# Tuning a nanobody against a bacterial UPF0235 protein

The target is A2W26_06695, a small bacterial protein of the UPF0235 family. The binding site spans several strands, their neighboring loops and one face of a helix.

Target sequence: MCVGVRVSPSSSRVEVRGPYGERLKVALSAPPEDNRANHQLEEVLAEWLDVGREQVGVQAGHASRDKVVAFTGIDQAELRTRLERLLRERQERTGAR

Starting nanobody: QVQLQESGGGLVQPGGSLRLSCSASGSGYFFLLMGWYRQALGKQRELVANILDNGNTDYIDSVKGRFTISRDNAKNMVYLQMNSLKPEDTAVYFCNAPATSDGFNILHDEYWGQGTQVTVSS

The predicted pose of the binder on its target:
Amino acid sequence: MCVGVRVSPSSSRVEVRGPYGERLKVALSAPPEDNRANHQLEEVLAEWLDVGREQVGVQAGHASRDKVVAFTGIDQAELRTRLERLLRERQERTGAR
Amino acid sequence: QVQLQESGGGLVQPGGSLRLSCSASGSGYFFLLMGWYRQALGKQRELVANILDNGNTDYIDSVKGRFTISRDNAKNMVYLQMNSLKPEDTAVYFCNAPATSDGFNILHDEYWGQGTQVTVSS
């Protein structure tokens, strides 16, 4: 299974910024060079979605802000549920407070 | 439903060339990524090359400078031009394309072709 991602590297905050078309928009603090942003993306997605680090990998777009991240060893319905929860929690943090 | 169909495999001498093609059928599907993988006898399937919808490409080191991936978004086609072929390139080559299947458009299922055999005889 794959998730489309739009990365904003070298950001002051590491966070999900919400859905963006066919992609999840993600801010990262790492610079884009030397695969640093890719490694951070894999780490934070594993943490946020509660999967093992080995279950997450950048599949394509290694040198692009538009990336595709592959997930293994997790059922589609479960990953969808966790992604929906992640986006809902982001929305609650930024809601009418 | 997405169906992927490869063509262009065959037998070729070392130093030769082949061009693989893959057509993706599926009305209303968006193909974020298209790519080629290969599996040699007794080995695990490995990435060869990927190309994003914006044209950005990735290659494994062993094929850089010899292989070129391209796509035609209007026709939902992906191609692999393979030059300077070596016996080590012998494998079944698979087309791969993630596409959404359920209206949650951030999560994409992966679709695979049936594979096409490439044999480089020495």
């Amino acid at each position: 299974m794959c998730v489309g991602v739009r990365v904003s590297p070298s950001s002051s905050r590491v966070e999900v910024r919400g859905p963006y078309g066919e992609r999840l928009k993600v801010a990262l603090s790492a610079p884009p060079e030397d695969n640093r942003a890719n490694h951070q993306l894999e780490e934070v997605l594993a943490e946020w979605l509660d999967v093992g680090r080995e279950q997450v990998g950048v599949q394509a777009g290694h040198a692009s802000r538009d990336k595709v991240v592959a997930f293994t060893g997790i059922d589609q319905a479960e990953l969808r549920t966790r992604l929906e929860r992640l986006l809902r929690e982001r929305q609650e943090r930024t809601g009418a407070r | 439903q997405v169906q992927l169909q490869e063509s262009g495999g065959g037998l070729v001498q070392p130093g030769g060339s082949l061009r693989l093609s893959c057509s993706a059928s599926g009305s209303g599907y968006f193909f974020l990524l298209m790519g080629w993988y290969r599996q040699a006898l007794g080995k695990q399937r490995e990435l060869v090359a990927n190309i994003l919808d914006n044209g950005n490409t990735d290659y494994i080191d062993s094929v850089k400078g010899r292989f070129t991936i391209s796509r035609d978004n209007a026709k939902n086609m992906v191609y692999l031009q393979m030059n300077s072929l070596k016996p080590e390139d012998t494998a079944v080559y698979f087309c791969n394309a993630p596409a959404t299947s359920d209206g949650f458009n951030i999560l994409h299922d992966e679709y695979w072709g049936q594979g096409t055999q490439v044999t480089v005889s020495s």

Numbering runs sequentially along each chain, without an antibody scheme. The nanobody's first two binding loops, CDR1 and CDR2, meet target E22, R23 and the stretch from Q59 to V68. Its third, CDR3, pairs with the target backbone at C2 and G4 and rests against the helix from Q76 to L87.

Each round tests substitutions on the best design so far, called the reference. All structures and outcomes here are computed predictions, untested by experiment.

## Round 1: L33P and L107G

What happens when two leucines become proline and glycine?

Prediction: The variant is far inferior by the score, so the starting design remains the reference. Binder L33 covers target Q59, A60 and V68, while L107 rests on target M1, L79, R80 and L83. The variant cannot be placed reliably, plausibly because two hydrophobic anchors disappear together.

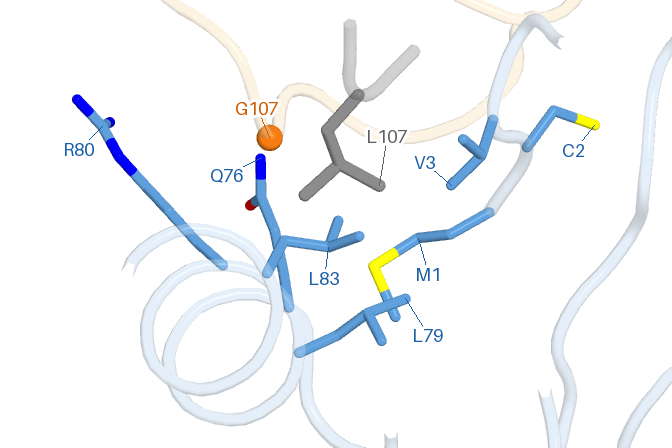
L107G, with the variant overlaid on the earlier pose, shows the old side chain in gray, the new residue in orange and target residues including M1, L79, R80 and L83 in blue. Throughout, dashed lines are the polar contacts of just the one model drawn; the discussion ignores those that don't recur across predictions.

## Round 2: L33I and N105L

How do isoleucine in CDR1 and leucine in CDR3 fare?

Prediction: They are expected to hurt and are dropped. Binder I33 keeps target V68 but loses Q59 and A60, and the hydrogen bonds from binder Y37 and N50 to Q59 vanish. Position 105 trades a hydrogen bond to target G21 for packing against R23 and L24. Extra helix contacts from binder I106 apparently do not compensate.

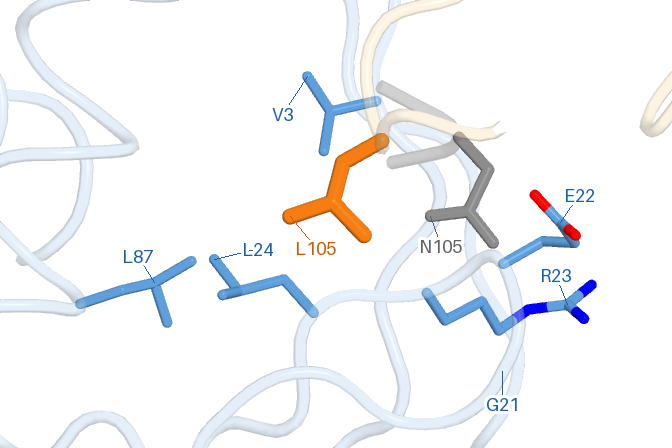
N105L is shown beside target G21, E22, R23 and L24.

## Round 3: L33I and D102E

What if that isoleucine comes with a longer acid at 102?

Prediction: This pair is inferior by the score, and the reference stands. Binder I33 again reaches only target V68, suggesting that branching near the backbone fits poorly here. Binder E102 keeps the charge of D102 but loses its salt bridge to target R80.

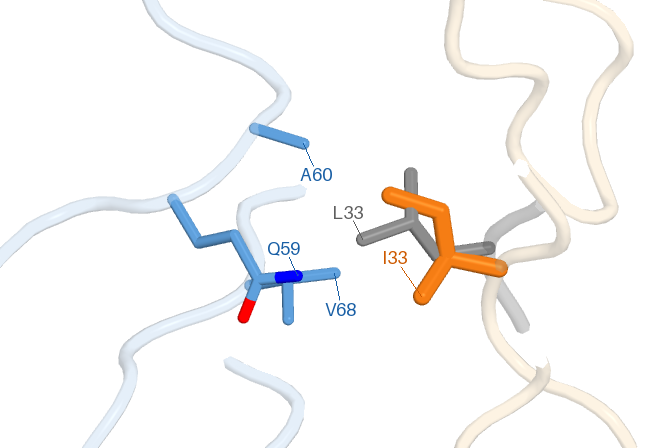
L33I appears with target Q59, A60 and V68.

## Round 4: L32Y and D102E

What does tyrosine at 32 do alongside the same glutamate?

Prediction: The combination is expected to hurt and is set aside. Binder L32 lies against target R23 and V68, whereas the bulkier tyrosine meets G4 and E22, hydrogen bonding to the latter's backbone. Binder E102 again finds no steady partner, and I106 loses its backbone bond to target G4.

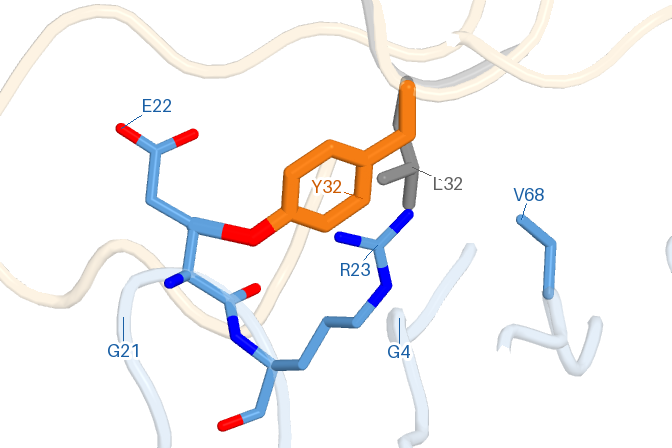
L32Y is drawn among target G4, E22, R23 and V68.

## Round 5: F104T and E110L

How does CDR3 respond to threonine at 104 and leucine at 110?

Prediction: By the score, the result is inferior, so neither stays. Binder F104 spreads over target R80, L83, E84 and L87; the small, polar threonine leaves that helix and only grazes G21. Binder D102 also loses its salt bridge. Position 110 still touches target C2, making lost helix contact the likelier cause.

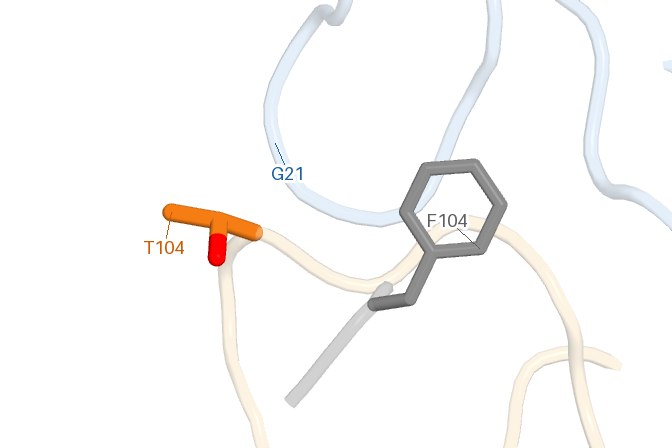
F104T is shown near target G21, with the old binder overlaid on the new pose.

## Round 6: N50V and F104V

What about valine at both 50 and 104?

Prediction: The valines are expected to hurt, leaving the reference unchanged. Binder V50 cannot make asparagine's side-chain hydrogen bond to the target Q59 backbone. Binder V104 abandons the helix and merely brushes target E22, hinting that this position needs reach as well as hydrophobicity.

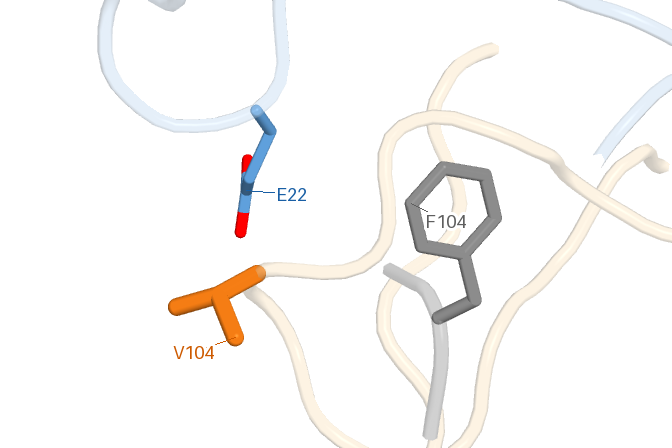
F104V is shown near target E22, with the old binder superimposed on the new pose.

## Round 7: I106D and E110V

What follows from adding a charge at 106 and removing one at 110?

Prediction: The design is inferior by the score and is discarded. Binder I106 nestles against target P19, R23 and L24 and pairs with the G4 backbone. Aspartate makes only glancing contacts, probably because burying a charge there is costly. Binder position 110 shifts from target C2 to M1.

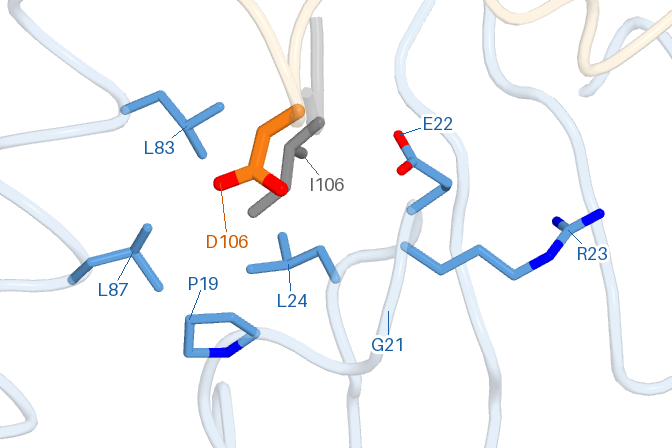
I106D appears with target residues including P19, R23 and L24.

## Round 8: F30Y and N105P

How do tyrosine at 30 and proline at 105 compare with the originals?

Prediction: They are superior by the score, and this design becomes the reference. Both binder positions still touch target E22, although proline gives up the hydrogen bond to G21. Binder I106 and H108 now reach E22 too. Proline may steady the loop in a useful shape, but the two substitutions share the credit.

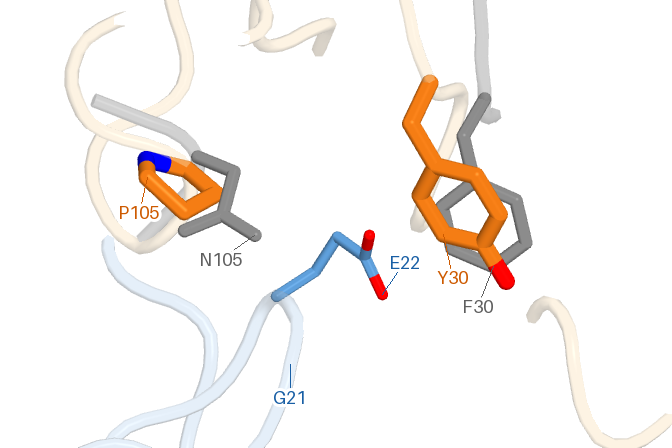
N105P and F30Y are drawn with target G21 and E22.

## Round 9: F104L and D109L

What do leucines at 104 and 109 bring?

Prediction: They are expected to help, and both join the reference. Unlike threonine or valine, binder L104 stays on target R80, L83 and E84, losing only L87. Binder L109 replaces a hydrogen bond to target Q76 with packing against M1 and Q76, which may suit this partly nonpolar surface.

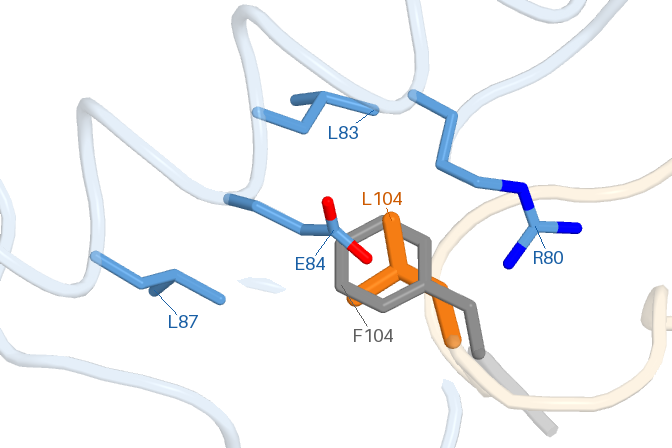
F104L is shown with target R80, L83, E84 and L87.

## Round 10: D53F and I106L

What is the effect of phenylalanine at 53 with leucine at 106?

Prediction: The pair is expected to hurt badly and is dropped. Binder D53 forms a salt bridge with target R23, while phenylalanine makes no lasting contact. Binder L106 still meets target R23 and L24 but loses the backbone bond to G4. Either loss could matter.

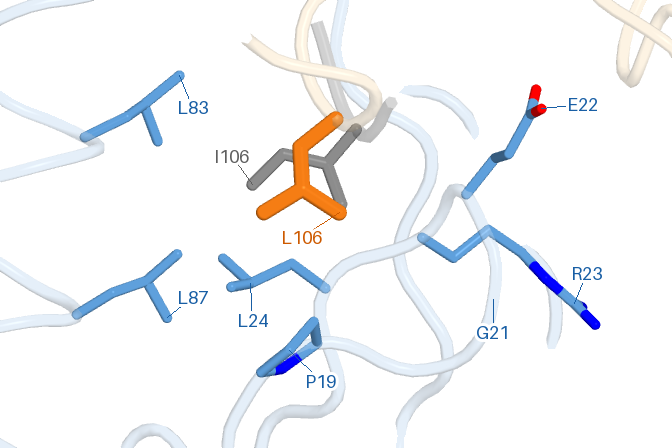
I106L is pictured among target P19, E22, R23 and L24.

## Round 11: P105N and H108G

What if 105 returns to asparagine while 108 becomes glycine?

Prediction: The variant is inferior by the score, so the reference holds. Binder G108 preserves the backbone bond to target C2 but loses histidine's packing against C2 and E22 and its hydrogen bond to E22. Position 105 only skims the target either way, so any effect there may come through loop shape.

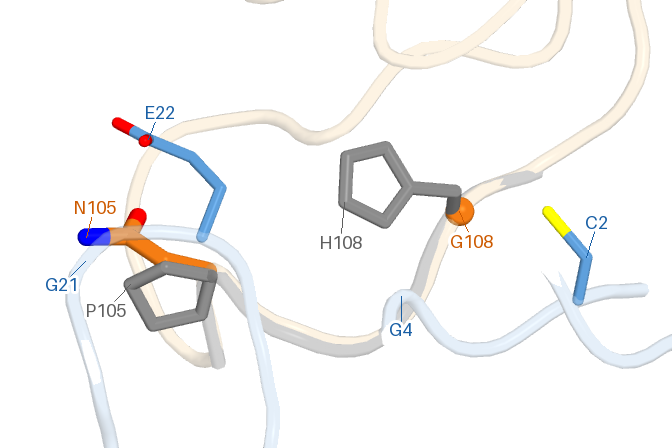
H108G and P105N appear with target C2, G4, G21 and E22.

## Round 12: D58E and P98V

How does a longer acid at 58 fare with valine at 98?

Prediction: Superior by the score, this design becomes the reference. Binder D58 hydrogen bonds to the target G61 backbone. Glutamate keeps that bond, adds bonds to H62 and lies along A60, G61 and H62, so its extra reach seems useful. Binder V98 retains proline's contact with target C2, and E110 gains a hydrogen bond to target Q59.

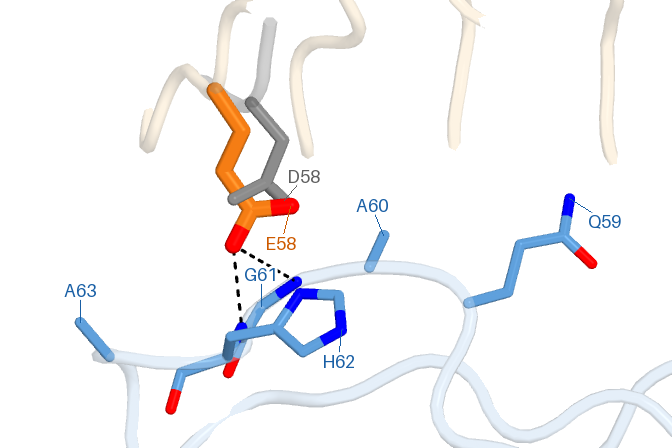
D58E is shown beside target residues Q59 through A63.

## Round 13: Y30F and E110T

What comes of restoring phenylalanine at 30 and placing threonine at 110?

Prediction: The score is essentially unchanged, and the reference stays. Either ring at binder position 30 rests on target E22. Binder T110 loses the bond to target Q59 and scarcely reaches C2, suggesting that these contacts contribute little.

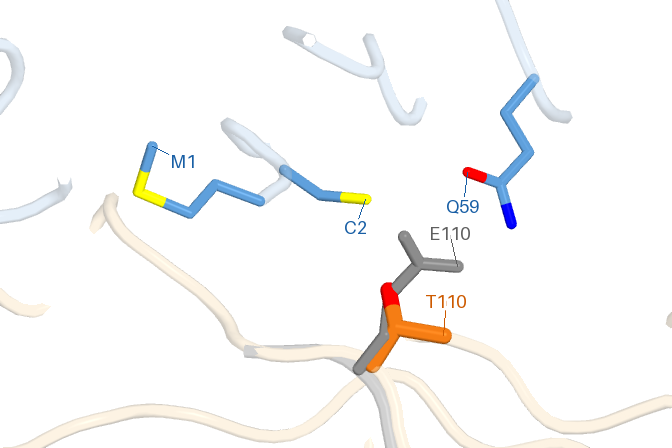
E110T is drawn with target M1, C2 and Q59.

## Round 14: L32F and N50R

What do larger side chains at 32 and 50 do?

Prediction: They are far inferior by the score and are not kept. Binder F32 exchanges target V68 for E22. Binder R50 hydrogen bonds to the target Q59 backbone, which N50 only grazes in the reference. However, binder N56 and E58 lose packing against target S64 and G61, so the bulk may displace CDR2.

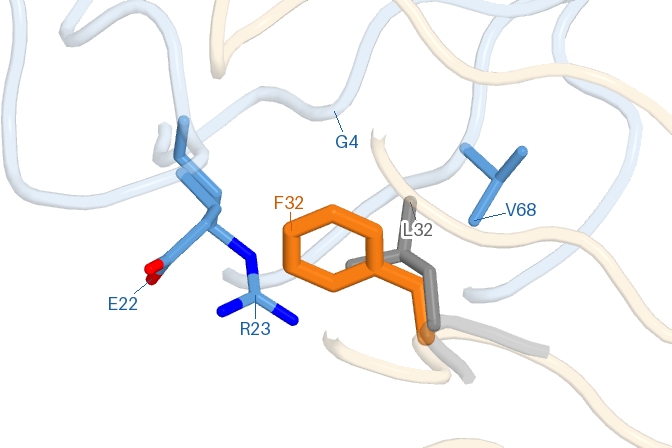
L32F appears among target G4, E22, R23 and V68.

## Round 15: L32H and L104G

How about histidine at 32 and glycine at 104?

Prediction: These substitutions are expected to hurt, and neither is carried forward. Binder H32 gains hydrogen bonds to target E22 and R23 but leaves V68. Binder G104 has no side chain to cover target R80 and L83, and the backbone bond from binder I106 to target G4 also disappears.

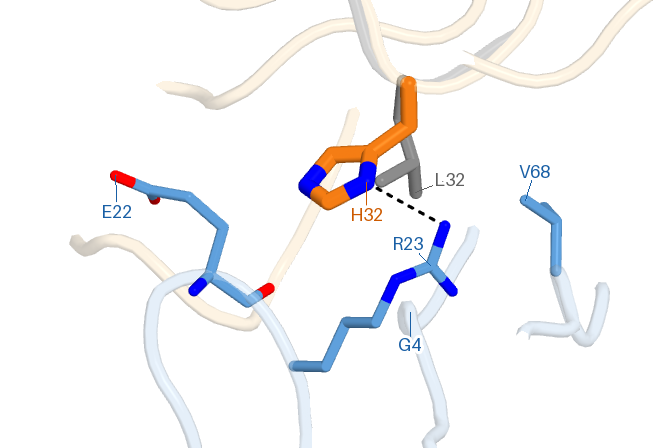
L32H is shown with target G4, E22, R23 and V68.

## Round 16: G103D and H108V

What changes with aspartate at 103 and valine at 108?

Prediction: The variant is about level by the score, so the reference remains. Binder D103 forms a salt bridge with target R80, which glycine hardly reaches. Binder V108 keeps the backbone bond to target C2 and swaps E22 for V3. The contacts do not explain why the new bridge brings no net gain.

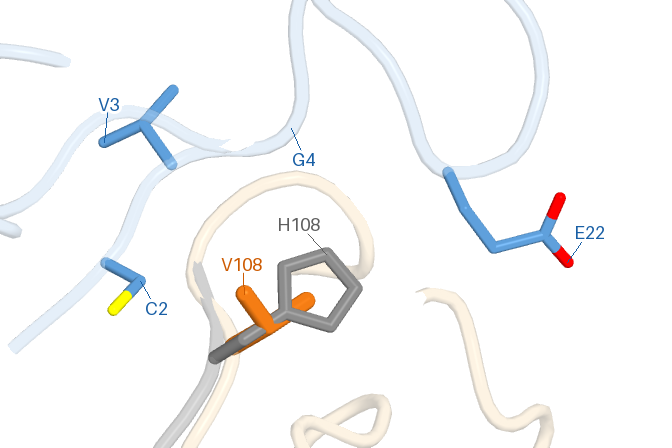
H108V is pictured with target C2, V3, G4 and E22.

## The final design

The best design comes from round 12 and carries F30Y, D58E, P98V, F104L, N105P and D109L. It is far superior to the start by the score, with a confidently predicted interface.

Final sequence: QVQLQESGGGLVQPGGSLRLSCSASGSGYYFLLMGWYRQALGKQRELVANILDNGNTEYIDSVKGRFTISRDNAKNMVYLQMNSLKPEDTAVYFCNAVATSDGLPILHLEYWGQGTQVTVSS

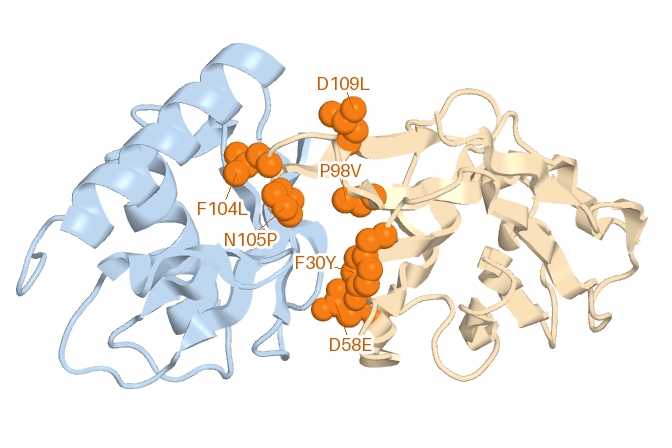
The final complex shows the target in pale blue, the binder in pale orange and side chains that differ from the start as orange spheres.

## What this target wants

Because substitutions came in pairs, preferences at single positions are inferences. The predictions favor a CDR3 whose backbone pairs with target G4 and C2 through binder positions 106 and 108. Around that pairing, they favor isoleucine at 106, proline at 105 and leucine at 109, with leucine at 107 and leucine or phenylalanine at 104 covering the target helix.

Elsewhere, they favor binder leucines at 32 and 33 against target V68, aspartate at 53 for target R23, and glutamate at 58 for target G61 and H62. Binder positions 30 and 110 appear more tolerant.

The changes to avoid, by these predictions, are rings at 32, isoleucine or proline at 33, arginine at 50, phenylalanine at 53, glutamate at 102, short side chains at 104, aspartate or leucine at 106, and glycine at 107 or 108.